Client: My target is PurS, a subunit of phosphoribosylformylglycinamidine synthase from Heliorestis: MYKARIIITLKEIIPDQEGEALLQACHDLSLNKIKQVRTGHYIEMVIDSENKLDAEKQLKAWIESALYNQVIEQFKIQLEEIK

My starting design is a 71-residue minibinder: DDAEVAIFVEATFISEKPGGKLEERKLDLLFPDDIEGVKPEGQFTIDPKDKALVRFIAEDIKEAVEDILNQ

Folding the sequences together gives this model.
């Protein structure tokens, strides 16, 4: 079995309105060393699969079909085997 | 169905290296920071109009950055 960690964010060229609001709030709190805030979604799940390659294929298919706008978003996947 | 979901935040900040040179560093945060038991239908976006939530998250970012800078 595999533990999957997925991060979905806007592509870097796409303005992140939520991140801009957070950056401004950080500056309002006098944290001026912060130059950028980016936001996204973190998803954690367990995949019942025989091997890592099959787990990755299932996960990518699910992300691409269900939750992810490939025009404006990007994703990163990390898989860890659970003994 | 069995997914656990959080808001991902990446903060980029300037840190001073030994010798006075500046470097750009990154910090990752999750909200909530303990996602075991969190269901997918939870809050997944930050409403910029929700000033209390925005300030709450900004305060956590500040604390985390300051902890790193004070190591």
């Amino acid at each position: 079995m595999y533990k999957a960690r997925i991060i979905i964010t806007l592509k870097e060229i796409i303005p992140d309105q939520e991140g801009e609001a957070l950056l401004q709030a950080c500056h309002d709190l006098s944290l001026n060393k912060i130059k950028q805030v980016r936001t996204g979604h973190y998803i954690e799940m367990v995949i019942d699969s025989e091997n890592k390659l099959d787990a990755e294929k299932q996960l990518k298919a699910w992300i691409e079909s269900a939750l992810y706008n490939q025009v404006i978003e990007q994703f990163k996947i990390q898989l860890e085997e659970i003994k | 169905d069995d997914a656990e979901v959080a808001i991902f935040v990446e903060a980029t900040f300037i840190s001073e290296k030994p010798g006075g040179k500046l470097e750009e560093r990154k910090l990752d945060l999750l909200f909530p920071d303990d996602i075991e038991g969190v269901k997918p239908e939870g809050q997944f976006t930050i409403d910029p109009k929700d000033k209390a939530l925005v300030r709450f998250i900004a305060e956590d970012i500040k604390e985390a950055v300051e902890d790193i800078l004070n190591q």

How does it sit?

Consultant: Every effect I describe rests on a computed assessment of the interface, and the structures too are predicted rather than measured. The binder's first strand pairs with the target's K33 to E44 stretch through backbone hydrogen bonds. Along it, binder F8 lies against target I7, T9, G40 and H41, and binder F13 against target I34. The binder's helix, from V54 to V65, covers target L22, A25, C26, L29 and L31.

Client: Suppose the first round puts F8->S + T12->E + I14->V + D60->T into the binder. Is that an upgrade?

Consultant: No, a large predicted downgrade. The backbone hydrogen bonds survive, but S8 loses the ring's contacts with target I7, T9 and H41. Positions 12 and 14 keep their partners, and 60 has none. Lost aromatic packing is the likeliest cause, though it isn't isolated.

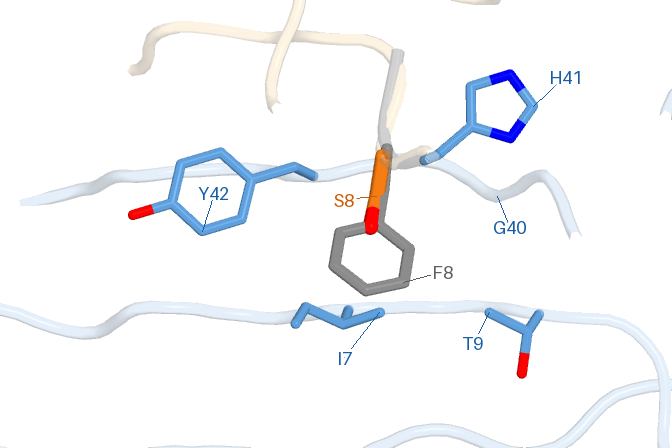
Binder F8->S beside target I7, T9, G40 and H41, with the old side chain gray, the new one orange and target residues blue. The close-ups each come from a single predicted structure, whose polar contacts are dashed; only those that persist from model to model count as bonds in the text.

Client: Say what K62->Y + L69->V does to the interaction.

Consultant: Nothing notable; the predicted interaction holds. Y62 still rests on target L31 but gives up lysine's hydrogen bond to the target L29 backbone, so that bond seems dispensable. Position 69 only grazes target K33 either way.

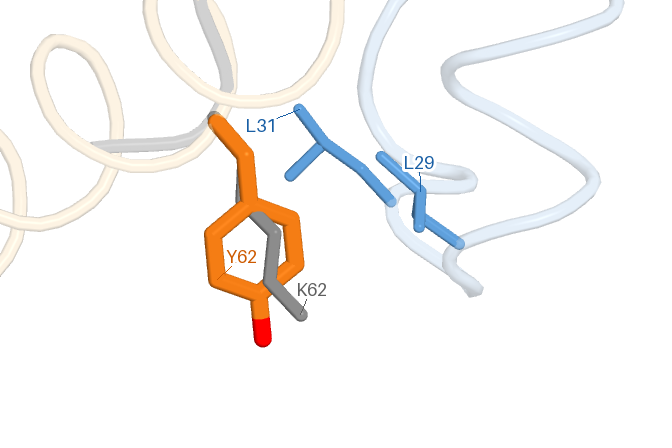
Binder K62->Y beside target L29 and L31.

Client: Is the binder improved by V5->A + A6->S?

Consultant: It appears not; modelled binding is about the same. Shortening V5 gives up packing on target I43, while S6 keeps both the backbone bond and the packing with target Y42. The V5 side chain probably contributes little.

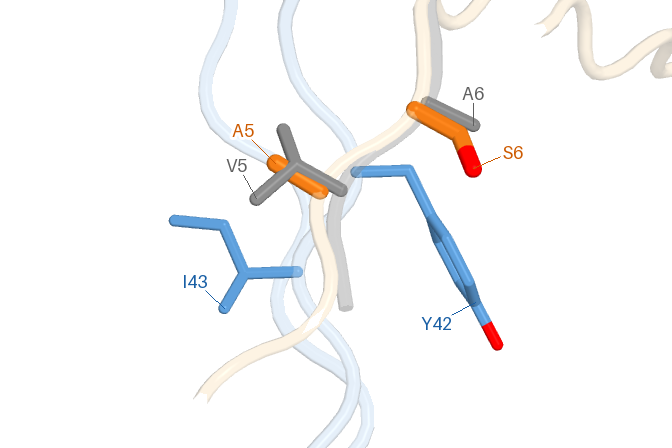
Binder V5->A + A6->S beside target Y42 and I43.

Client: Would I7->E + F8->A be an upgrade?

Consultant: No, a steep downgrade in the prediction, with no reliable placement of the binder. Binder I7 only brushes target G40 beforehand, whereas F8 is well packed. Losing the ring again is a plausible cause, but the new charge could also hurt.

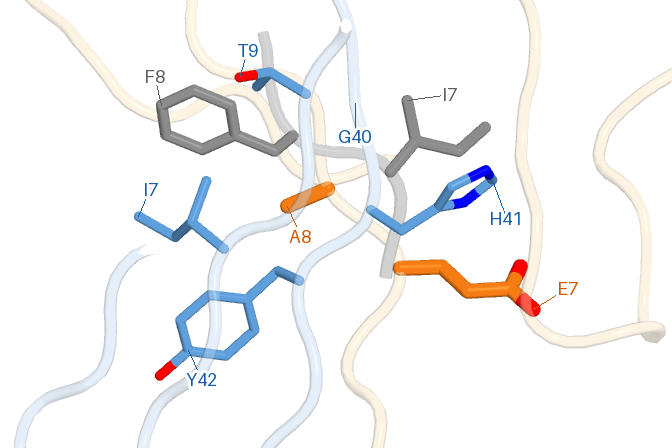
Binder I7->E + F8->A laid onto the earlier pose, near target I7, T9, G40 and H41.

Client: What does V9->K + E10->M do to the interaction?

Consultant: It is predicted to loosen it greatly, leaving no trustworthy pose. In the starting design, V9 lies at the fringe of target L22, V37 and T39, and E10 pairs its backbone with target R38. Lysine may fit poorly in that largely nonpolar spot, or the acid may be missed near arginine.

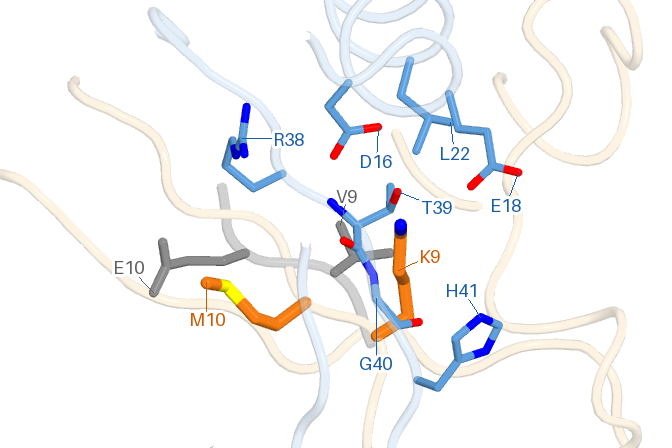
Binder V9->K + E10->M laid onto the earlier pose, near target L22, R38 and T39.

Client: Is the binder improved by A3->V + K39->D?

Consultant: It appears so; predicted binding improves, and this becomes the working design. V3 offers target M45 more nonpolar surface than alanine does. Binder position 39 reverses its charge without any stable target contact. Either mutation could be responsible.

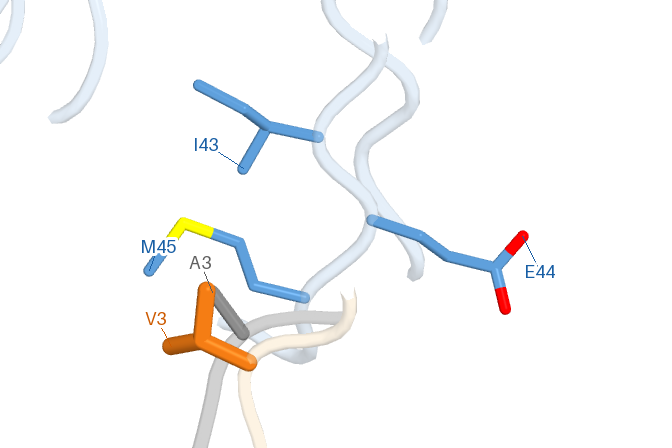
Binder A3->V beside target I43, E44 and M45.

Client: Suppose someone swaps in E10->L + I46->M + R55->K + K62->N. An upgrade?

Consultant: No, a severe computed downgrade, with no dependable pose. In the working design, E10 pairs with target R38, I46 touches target E18, and R55 and K62 lie by target L29. With the strand, a loop and the helix all altered, the blame can't be assigned.

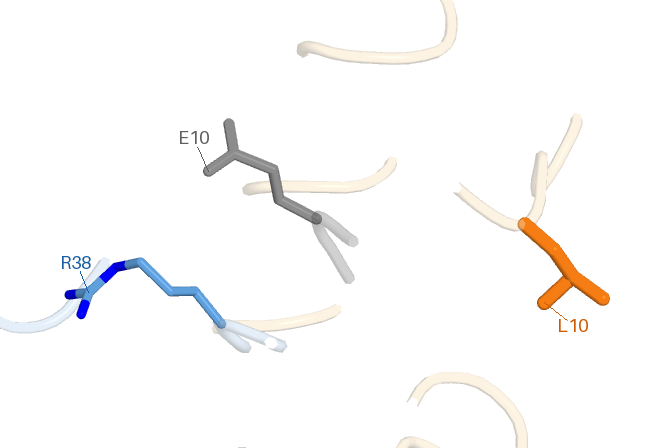
Binder E10->L laid onto the earlier pose, beside target R38.

Client: Tell me what E4->N + P48->L + V54->Y + A58->I does.

Consultant: It loosens the modelled interaction. N4 keeps its backbone pairing, and the larger residues reach further: L48 to target A21, Y54 to target A25, and I58 to target L22 and L29 in place of C26. But binder I46 loses target E18, and binder E59 and K62 lose their hold on target L29. The added bulk may displace the helix.

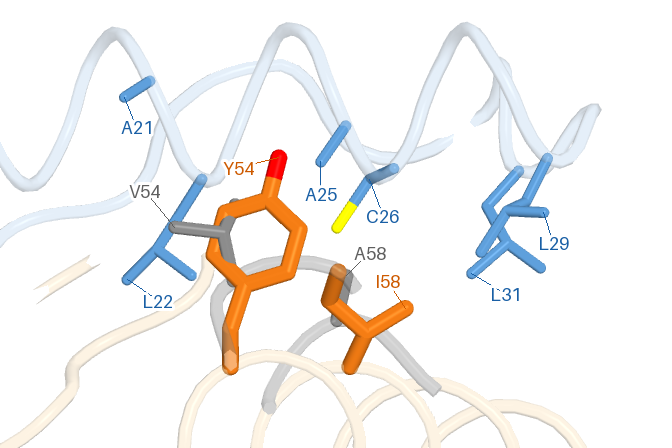
Binder V54->Y + A58->I beside target L22, A25, C26 and L29.

Client: Does E4->Q + P48->S improve the binder?

Consultant: It appears not; the prediction hardly moves. Q4 removes a negative charge close to target E44 and keeps the backbone bond, while S48 still touches target E18. That charge repulsion seems to cost little.

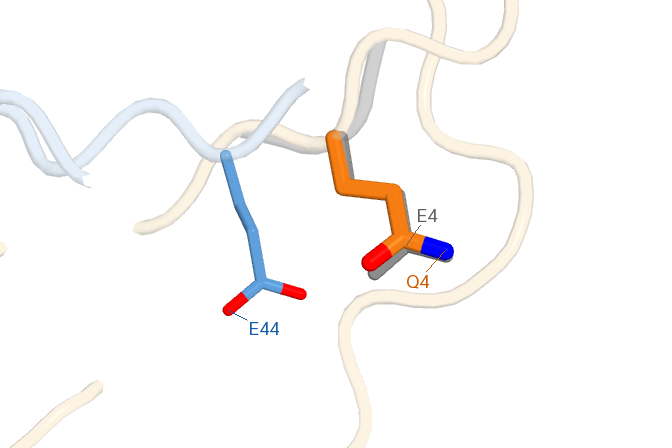
Binder E4->Q beside target E44.

Client: Would E4->L + F8->W + R55->M + A58->V be an upgrade?

Consultant: No, more of a wash in predicted binding. W8 covers target I7, T9 and G40 as phenylalanine does, suggesting that another aromatic ring can serve. L4 adds packing on target E44, and M55 and V58 on target L29, but binder E59, I61 and K62 lose contacts with the target helix. Gains and losses may cancel.

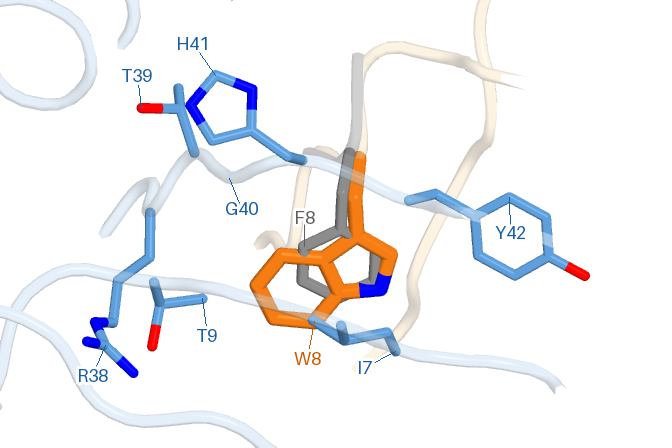
Binder F8->W beside target I7, T9, T39 and G40.

Client: Say what L30->V + P48->A does to the interaction.

Consultant: Nothing notable; it is expected to hold. V30 still reaches target Y42, and A48 target E18, so somewhat smaller side chains seem adequate at both places.

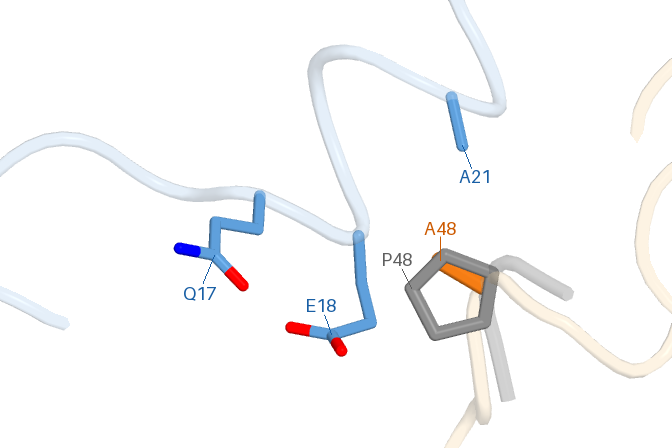
Binder P48->A beside target Q17, E18 and A21.

Client: Is the binder improved by D1->S + Q43->F?

Consultant: It appears so; computed binding is better, and both mutations join the working design. The contacts don't readily explain it: Q43 only skims target H41, and neither new residue holds a steady contact in this round. Binder I46 does gain a backbone hydrogen bond to target E18, so the loop may settle differently.

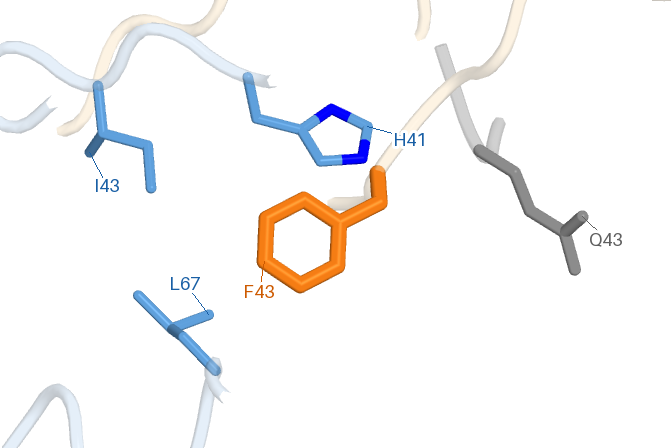
Binder Q43->F with target H41, I43 and L67.

Client: Suppose D2->P + S15->K goes in. Is that an upgrade?

Consultant: No, a predicted wash. Position 2 stays at the margin of target E44 and M45, and position 15 has no lasting partner. A new contact between binder P40 and target W62 brings no evident benefit.

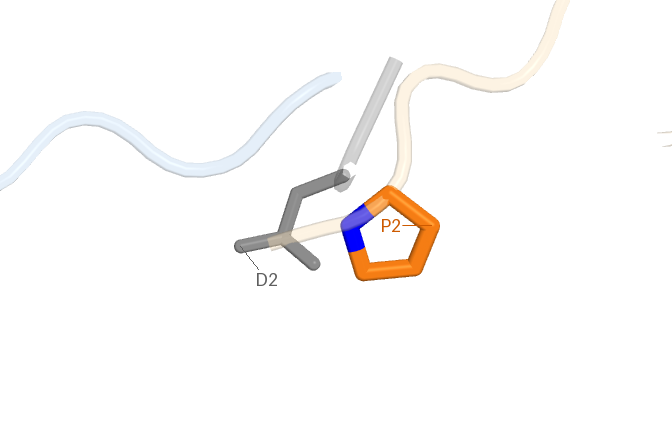
Binder D2->P, with no target residue close enough to draw.

Client: What does L30->I + E41->Q do to the interaction?

Consultant: Very little; the modelled interaction holds. I30 rests on target Y42 just as the similarly nonpolar leucine does, and binder position 41 makes no firm contact as acid or amide.

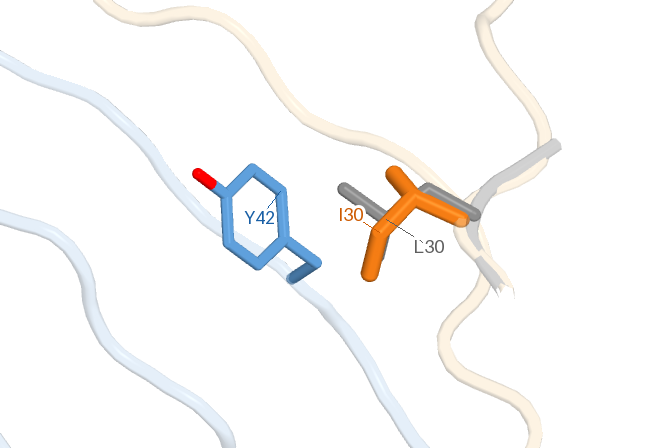
Binder L30->I beside target Y42.

Client: Is the binder improved by F13->A + F44->Y?

Consultant: It appears not; predicted binding worsens sharply. A13 scarcely reaches target I34, which the ring covers in the working design, and position 44 loses its backbone hydrogen bond to target H41. Uncovering nonpolar I34 is a plausible cost, but this round can't separate the two mutations.

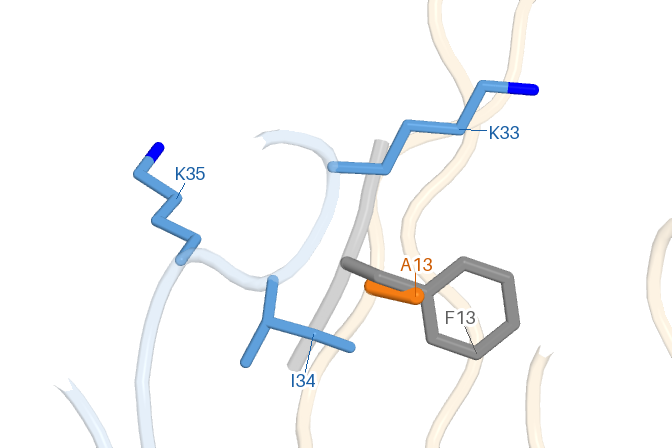
Binder F13->A beside target K33, I34 and K35.

Client: Would D2->P + L30->I + P32->K + F44->P be an upgrade?

Consultant: Yes, a predicted upgrade, and all four enter the working design. K32 forms a salt bridge with target E44, where proline has no steady contact, and binder T45 replaces I46 in hydrogen bonding to target E18. P2 and I30 appear in earlier neutral rounds, which hints at K32 or P44 without proving it. P44 also loses the backbone bond to target H41, so that loss alone probably doesn't explain the previous round.

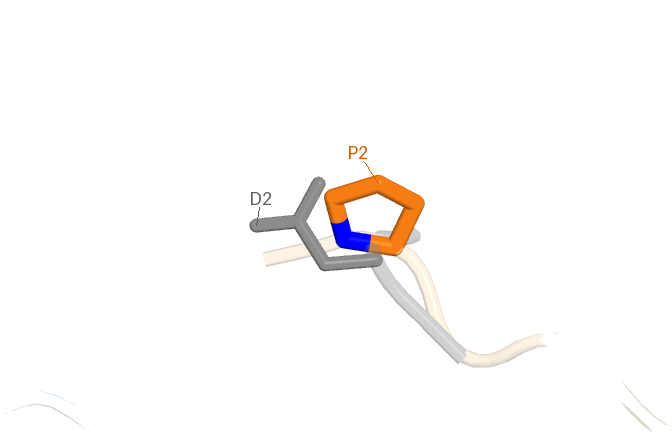
Binder D2->P, with no target residue within drawing range.

Client: Say what D39->N + F43->L + R55->F + K62->F does.

Consultant: It loosens the computed interaction. Binder F43 by now lies on target H41 and I43, and leucine trades I43 for target L67. F55 spreads over target A25, D28 and L29, F62 packs against L29 instead of hydrogen bonding to it, and N39 has no steady partner. Meanwhile binder T45 and P48 let go of target E18, which may outweigh the added packing.

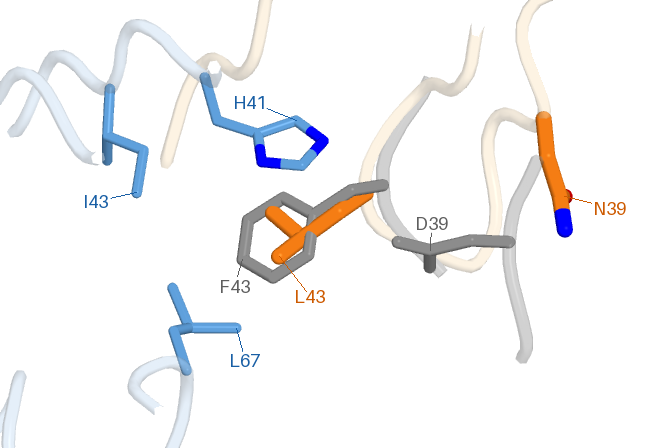
Binder D39->N + F43->L with target H41, I43 and L67.

Client: Does E10->D + I30->L improve the binder?

Consultant: It appears not; predicted binding stays level. D10 keeps the charge and the backbone bond to target R38, and L30 stays on target Y42. The salt bridge from binder K32 to target E44 disappears, so it is probably not essential.

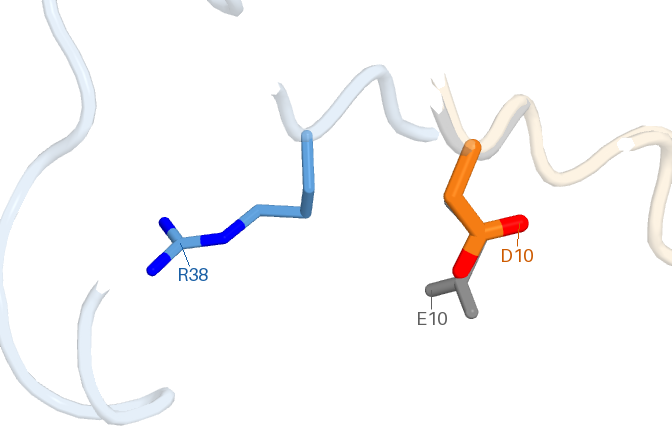
Binder E10->D beside target R38.

Client: Suppose someone swaps in A6->E + V9->L + I14->A + I30->A. An upgrade?

Consultant: No, a large predicted downgrade, with no credible pose to inspect. In the working design, A6 and I30 both rest on target Y42, and I14 on target K35. The alanines may strip away packing, E6 may be repelled by target E44, and L9 may crowd the interface, but these are guesses.

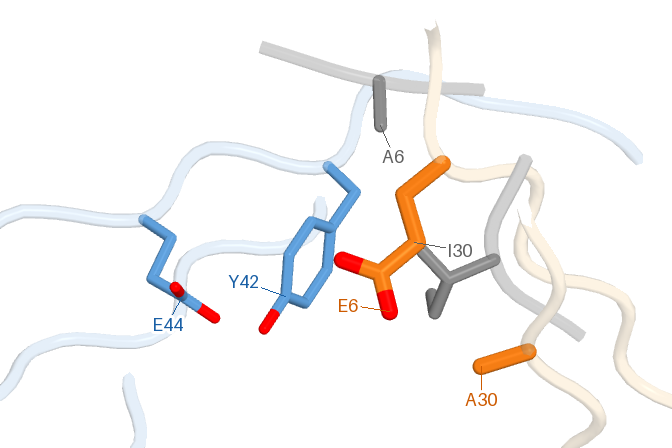
Binder A6->E + I30->A laid onto the earlier pose, beside target Y42 and E44.

Client: Which design comes out best overall?

Consultant: The working design, carrying D1->S + D2->P + A3->V + L30->I + P32->K + K39->D + Q43->F + F44->P. It is predicted to bind far better than the start, with a confidently modelled interface.

Its sequence is: SPVEVAIFVEATFISEKPGGKLEERKLDLIFKDDIEGVDPEGFPTIDPKDKALVRFIAEDIKEAVEDILNQ

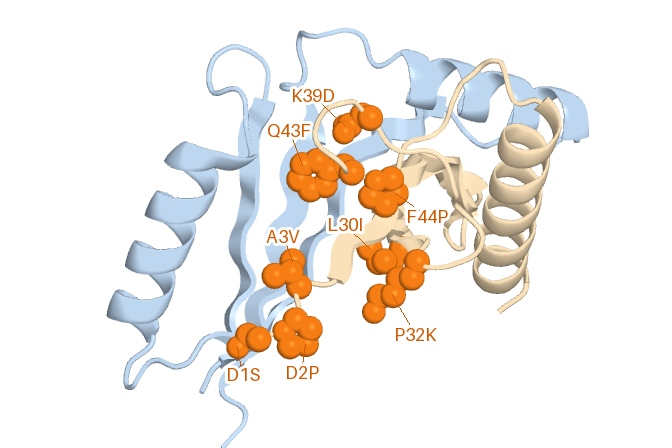
The final complex, with the target pale blue, the binder pale orange and side chains that differ from the start as orange spheres.

Client: So what does this target want from a binder?

Consultant: The predictions favor a strand whose backbone pairs with target K33 to E44 through binder positions 4, 6, 8, 10, 12 and 14. They favor an aromatic at 8 over target I7, T9 and G40, phenylalanine at 13 on target I34, and a small residue at 6 with a branched nonpolar one at 30 against target Y42. Valine at 9 and an acid at 10 are the cautious choices. On the binder's helix, V54, I57, A58, I61 and V65 suit the nonpolar patch from target A21 to L31, and bulkier replacements bring no predicted gain.

The computed gains come mostly with loop changes around that core. In the best design, V3 lies on target M45, K32 meets target E44, F43 covers target H41 and I43, and T45, I46 and P48 gather at target E18. Since the mutations come in groups, each preference is an inference. The predictions argue against shrinking the rings at 8 and 13, adding charge at 6, 7 or 9, replacing the acid at 10 with a nonpolar residue, and crowding the helix face.